Designing a minibinder against an RNA 2',3'-cyclic phosphodiesterase

The target is an RNA 2',3'-cyclic phosphodiesterase from a Halanaerobiaceae bacterium. Its binding site is formed mostly by strands and loops, with aromatic, polar and positively charged side chains lying close together.

Target sequence: MRLFISVNLPASIKEEICNRITALKIELERDIRWVREENWHITLKFLGELEEKDLGRIKEIILSAANNKKQQSISFSRIAAFPAIENPRVLFVGIGDSNNILQELYRELEKHFSGDAGSYTPHLTIGRVKDKTDRRKVASILKEYRQLDFSDLEMKVNKISLMESILMRKGPLYNELFSVKLMEKSE

Starting binder sequence: MIEFIKLSKDERLWQKFKELFREIEEAEKSGDDDDNDGDIDLLFSQLFNIYSQLEDSEFRDRFIELLR

Computed backbone of the complex, before any changes:
Amino acid sequence: MRLFISVNLPASIKEEICNRITALKIELERDIRWVREENWHITLKFLGELEEKDLGRIKEIILSAANNKKQQSISFSRIAAFPAIENPRVLFVGIGDSNNILQELYRELEKHFSGDAGSYTPHLTIGRVKDKTDRRKVASILKEYRQLDFSDLEMKVNKISLMESILMRKGPLYNELFSVKLMEKSE
Amino acid sequence: MIEFIKLSKDERLWQKFKELFREIEEAEKSGDDDDNDGDIDLLFSQLFNIYSQLEDSEFRDRFIELLR
Repeated sequence: MRLFISVNLPASIKEEICNRITALKIELERDIRWVREENWHITLKFLGELEEKDLGRIKEIILSAANNKKQQSISFSRIAAFPAIENPRVLFVGIGDSNNILQELYRELEKHFSGDAGSYTPHLTIGRVKDKTDRRKVASILKEYRQLDFSDLEMKVNKISLMESILMRKGPLYNELFSVKLMEKSE
Repeated sequence: MIEFIKLSKDERLWQKFKELFREIEEAEKSGDDDDNDGDIDLLFSQLFNIYSQLEDSEFRDRFIELLR
């Protein structure tokens, strides 16, 4: 089983982001393998290939990481590229984590694996540049769209999910196996 | 043993980066209709995480150079 732990997005946030990137997707239709909206997520931890016998342990780790964590808001920022706009391999929307909820969840999960948690940069992957594509063309077009801004979009991190990636002929299917709600903020 | 563990963080990240990058290159060279975007996207997201964790500028420069 190929597993990862993520924060998933509300449909309203996905729709808003999709609407704003439509022109960019049209211009880069042949250059980018766009991530399907239903597969959008913010990854906390990649677990890799694990066996069904490991699920019990993984569920306990997720429960422990979420324990006593209050729901906090995160924001979205701008479209960016990894490793850089000038040499783009992956297109993503940046994530603002001013309350450190994603950082805290990341660190709690890492305690059960490496124990050596470093910095973590949350992001929303929206597409991948195709291998044969002229990345200079992509860079030029991304610079034309550098004013796209999502900083008015905010969402609560209210749960974390254990996800399974199932490879299908038409791309991956992401299946939620387990989720844990974070604590609601008290009034 | 303790020194080996402390000195190997960025070195372990560098070794893992090289392995993931080779997997990505091999997967990207497949041009058939079998679409494994989930695998490649997850591999790139791991590269992203590794790069973000690097503290030594020399290792950061090596990562950037391989991605060129």

The target's aromatic residues include Phe4, Phe46, Phe82 and Phe92, while Arg2, Arg89 and Arg128 supply positive charge. The 68-residue binder lays its second helix across this site, with further contacts from its loops and its first and third helices. All structures and binding effects described here are computed, and none has been measured. Each round changes the best design so far, called the parent, and is judged against it.

Round 1 tries Gly38→Ser + Gln53→His and comes out behind in the prediction. Loop position 38 only grazes the target with either residue. In the second helix, His53 fits more closely than the glutamine, lying against target Gly118 and Ser119 and hydrogen bonding to the backbone of Ser119 and Tyr120. However, binder Lys9 leaves target Asp116, and binder Ser52 and Leu67 lose backbone hydrogen bonds. These losses may outweigh the gains, though neither change can be blamed alone. The parent stays.

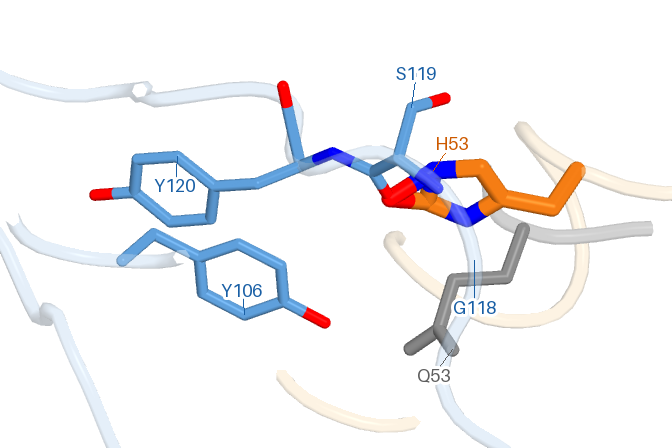
Gln53→His near target Tyr106, Gly118, Ser119 and Tyr120, with the old side chain gray, the new one orange and target residues blue. Here and below, any dashes link polar atoms that lie close in one sampled model; a bond that most other predictions lack is treated as absent in the text.

Round 2 makes Asn49→Gln in the second helix, and the design comes out ahead in the prediction. The asparagine only brushes target Tyr120 and Thr121, whereas glutamine, longer by a methylene group, rests against Tyr120. The added reach plausibly explains the gain, even though hydrogen bonds from binder Ser52 to target Thr121 and from binder Leu67 to target Asn87 disappear. Gln49 is carried forward.

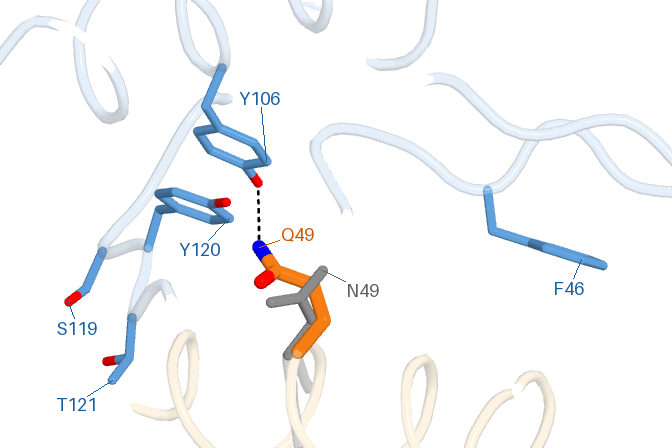
Asn49→Gln with target Phe46, Tyr106, Ser119, Tyr120 and Thr121.

In round 3, Arg12→His in the first helix comes out level with the parent. The arginine's salt bridge to target Asp116 goes, and histidine finds no lasting contact. Elsewhere, binder Asp33 forms a salt bridge with target Arg33, which may compensate. Arg12 is retained.

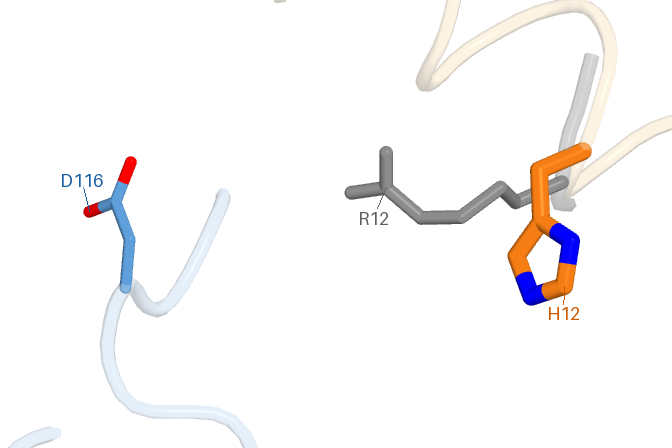
Arg12→His with target Asp116.

Round 4 combines Asp41→Ser + Ser45→Thr in the second helix, and the prediction puts it behind. Thr45 gains packing against target Thr43, but neutral Ser41 cannot replace the aspartate's salt bridge to target Arg128. That loss is the likelier cause, despite new salt bridges elsewhere, including one from binder Glu28 to the same arginine. The changes are not tested separately, and both are dropped.

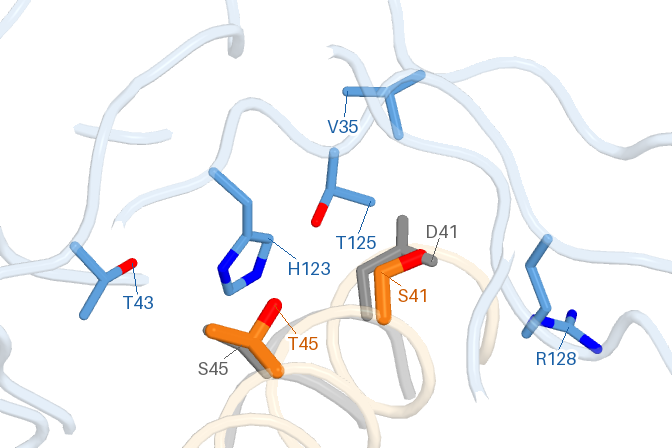
Asp41→Ser + Ser45→Thr among target Val35, Thr43, His123, Thr125 and Arg128.

Round 5, Ser52→Thr in the second helix, leaves the prediction about where it was. Threonine keeps the backbone hydrogen bond to target Ser119 and adds packing against Thr121, while binder Asp35 meets the target loop from Arg169 to Gly171. Extra contacts do not necessarily improve a design, and Ser52 stays.

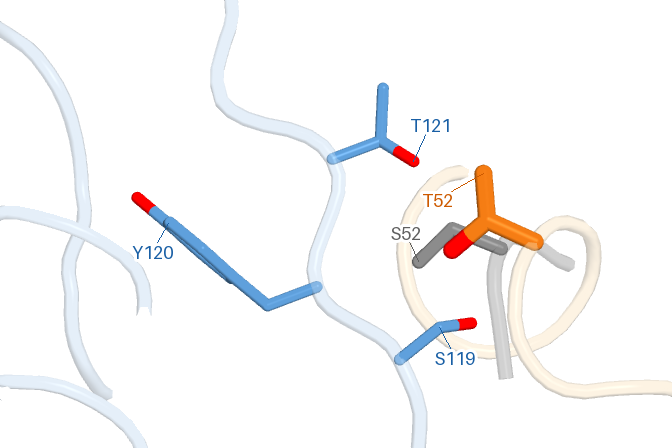
Ser52→Thr beside target Ser119, Tyr120 and Thr121.

With Leu13→Arg in the first helix, round 6 comes out ahead in the prediction. The leucine has no steady contact with the target, but the long, positive arginine forms a salt bridge with target Asp116. Binder Arg12 gives up its own bridge to that residue, so the aspartate exchanges partners. Position 13 may offer the better geometry, although the contacts alone do not establish why the exchange helps. Arg13 joins the parent.

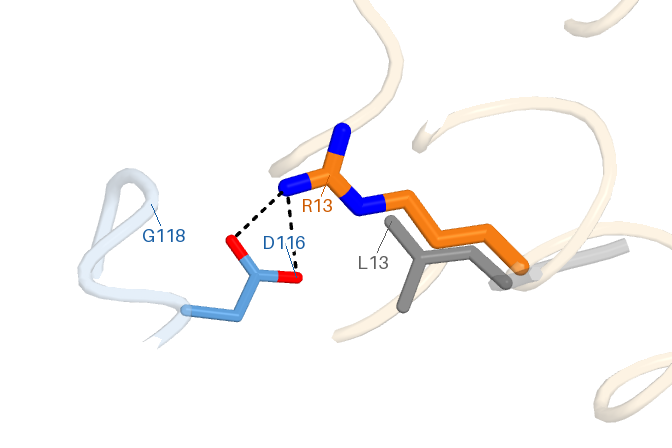
Leu13→Arg with target Asp116 and Gly118.

Round 7 tests Leu67→Asp in the third helix and finishes about even. Leucine lies against target Phe82 and Pro83, whereas aspartate forms salt bridges with target Arg89 and Arg135 and a hydrogen bond to Asn87. Binder Phe17 and Phe63 take up the vacated contacts with target Phe82 and Pro83. This region appears to accept either hydrophobic packing or charge pairing. The parent keeps Leu67.

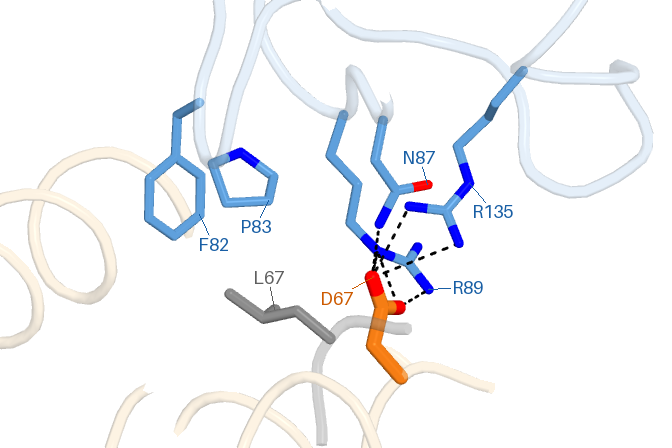
Leu67→Asp among target Phe82, Pro83, Asn87, Arg89 and Arg135.

In round 8, Phe48→Trp in the second helix comes out behind in the prediction. The phenylalanine nestles among target Phe82, Phe92, Thr121 and His123. Tryptophan keeps the ring contacts but loses Thr121, and binder Leu47 comes away from target Phe82. The larger ring probably fits this pocket less well, and Phe48 remains.

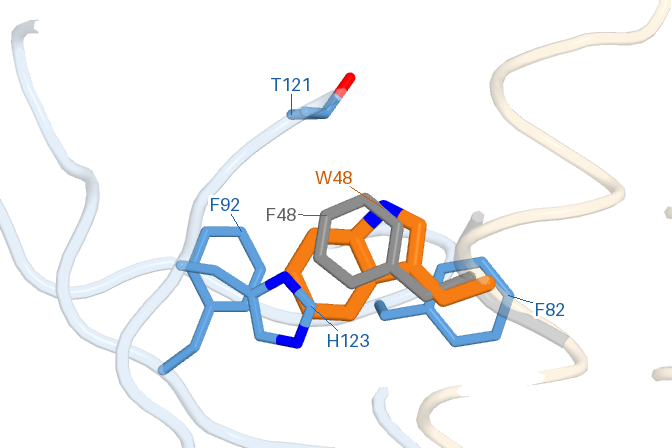
Phe48→Trp with target Phe82, Phe92, Thr121 and His123.

Round 9 pairs Phe21→Val + Ile64→Lys, in the first and third helices, with no clear difference in the prediction. Binder Phe21 only skims target Arg89 and binder Ile64 sits against target Pro83, while neither replacement holds a steady contact. Binder Lys9 gains a salt bridge with target Asp116, so the lost contacts are either minor or offset. Neither change is kept.

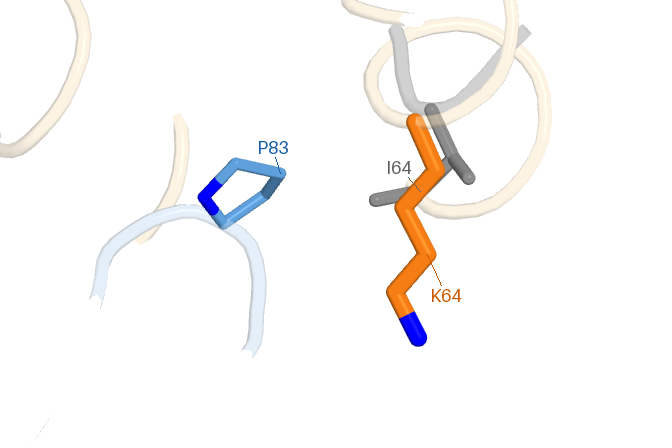
Ile64→Lys beside target Pro83.

Round 10 tries Asn36→Leu + Phe48→Asn and comes out far behind in the prediction. In the binder's loop, position 36 trades packing against target Gly171 for a glancing touch on Leu167. Small, polar Asn48 still meets target Phe82 and His123 but no longer reaches Phe92 or Thr121. Together with round 8, this suggests that the pocket is well matched to phenylalanine, although the loop change may share the blame. The parent stands.

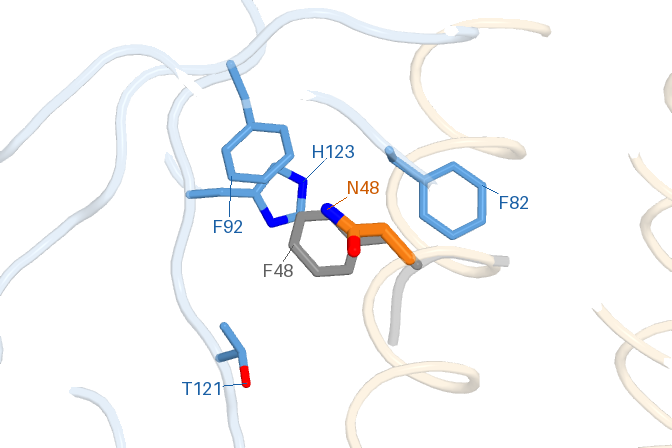
Phe48→Asn with target Phe82, Phe92, Thr121 and His123.

Gln49→Leu, in round 11, roughly ties with the parent. Here the parent's glutamine lies against target Tyr120 and hydrogen bonds to the backbone of Thr121. Leucine cannot make that side-chain bond, but it keeps Tyr120 and adds target Phe46 and His123. Across asparagine, glutamine and leucine, reaching the tyrosine seems to matter more than polarity. Gln49 stays.

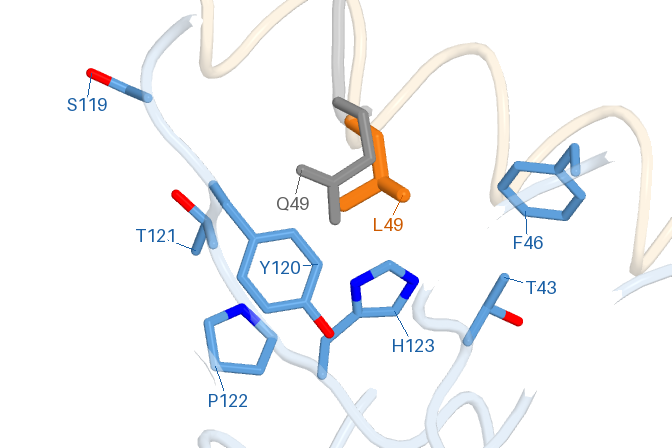
Gln49→Leu with nearby target residues, including Phe46, Tyr120, Thr121 and His123.

Round 12 makes Leu67→Met, and the prediction is essentially unchanged. Methionine preserves the packing against target Phe82 and Pro83 and the backbone hydrogen bond to Arg89, and it also leans on that arginine. One hydrophobic side chain apparently serves as well as the other, and Leu67 is retained.

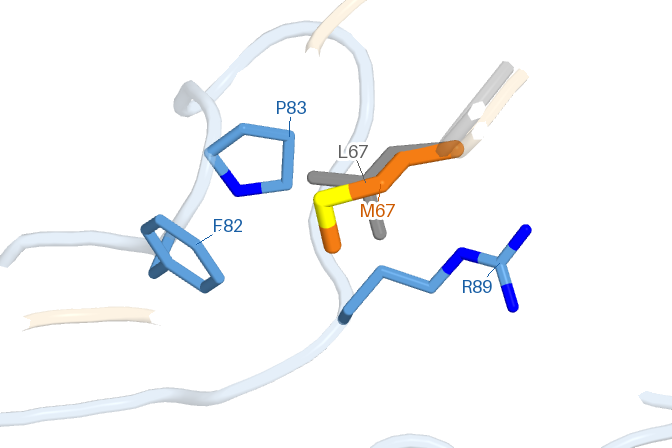
Leu67→Met with target Phe82, Pro83 and Arg89.

Round 13 combines Phe44→Trp + Ser45→Asp in the second helix, and the prediction puts it ahead. Like the phenylalanine, Trp44 rests against target Arg89 and Val90, but it exchanges contact with Arg128 for Phe82. Asp45 keeps the serine's hydrogen bond to target His123, leaves target Phe46, and both packs against and hydrogen bonds to target Thr43.

Nearby, binder Leu47 loses target Phe82 and binder Gln49 loses target Tyr120. The broader ring may cover the hydrophobic patch better, and a carboxylate should suit hydrogen-bond donors in a positively charged site. The credit cannot be divided between the changes, and both are carried forward.

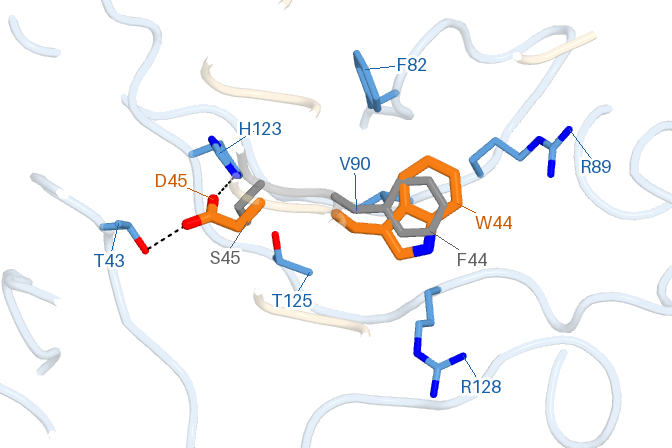
Phe44→Trp + Ser45→Asp among target Thr43, Phe82, Arg89, Val90, His123, Thr125 and Arg128.

In round 14, Gln46→Tyr in the second helix comes out level. Both side chains lie against the target's Phe46. The variant shows no predicted advantage from the added ring, even with a new salt bridge between binder Glu23 and target Arg2. The parent keeps Gln46.

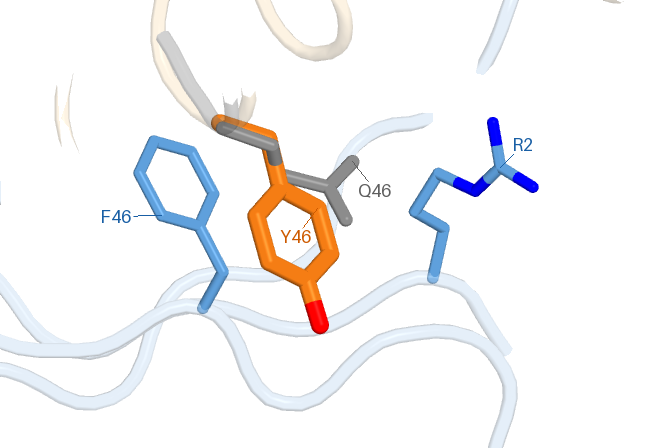
Gln46→Tyr with target Arg2 and Phe46.

Round 15 tests Asp34→Glu in the loop before the second helix, and the prediction hardly moves. Aspartate grazes target Arg33, while glutamate grazes target Arg169, Lys170 and Gly171, and binder Asp35 settles against Arg169. Neither acid at position 34 finds a firm partner, which may explain the indifference. Asp34 stays.

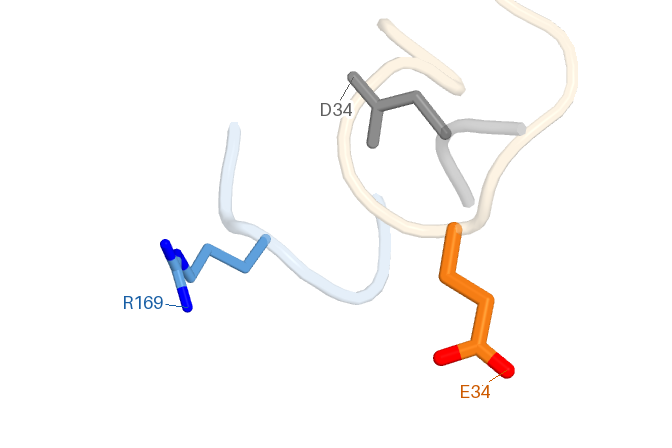
Asp34→Glu near target Arg169, with the old binder laid onto the new pose.

The best design overall is the one from round 13, carrying Leu13→Arg + Phe44→Trp + Ser45→Asp + Asn49→Gln. It comes out far ahead of the starting binder in the prediction, and its interface is modelled with confidence.

Final binder sequence: MIEFIKLSKDERRWQKFKELFREIEEAEKSGDDDDNDGDIDLLWDQLFQIYSQLEDSEFRDRFIELLR

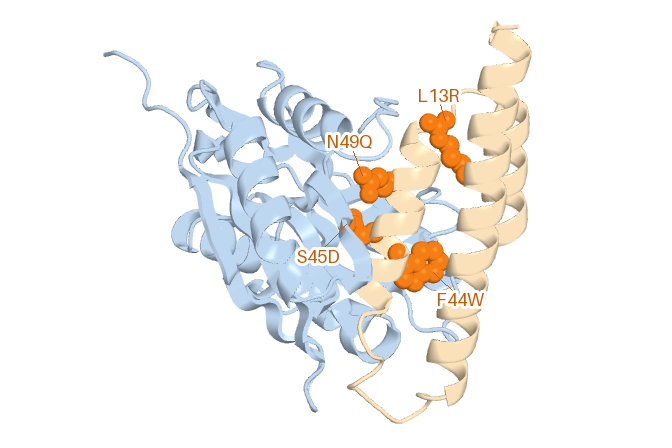
The whole final complex, with the target pale blue, the binder pale orange and side chains that differ from the start as orange spheres.

The predictions favor a binder whose second helix carries the interface, with hydrophobic side chains set among acidic ones. At its center, they favor phenylalanine at position 48 against target Phe82, Phe92, Thr121 and His123. They also favor the pairing of tryptophan at 44, over target Phe82, Arg89 and Val90, with aspartate at 45, bonded to target Thr43 and His123. Binder Asp37 and Asp41 pair with target Arg128, and binder Leu42 covers target Phe4, Phe46 and Tyr174, although positions 37 and 42 are never varied.

Toward the edges, the predictions favor glutamine or leucine at binder position 49 and arginine at 13. The contacts that accompany those gains are not among the final model's main ones, so their explanations remain tentative. Binder positions 34, 46, 52 and 67 tolerate the alternatives tried without improving. What the predictions discourage is a bulkier ring at 48 and, on the evidence of paired changes, a small polar residue there, removal of the charge at 41, or serine at 38 together with histidine at 53.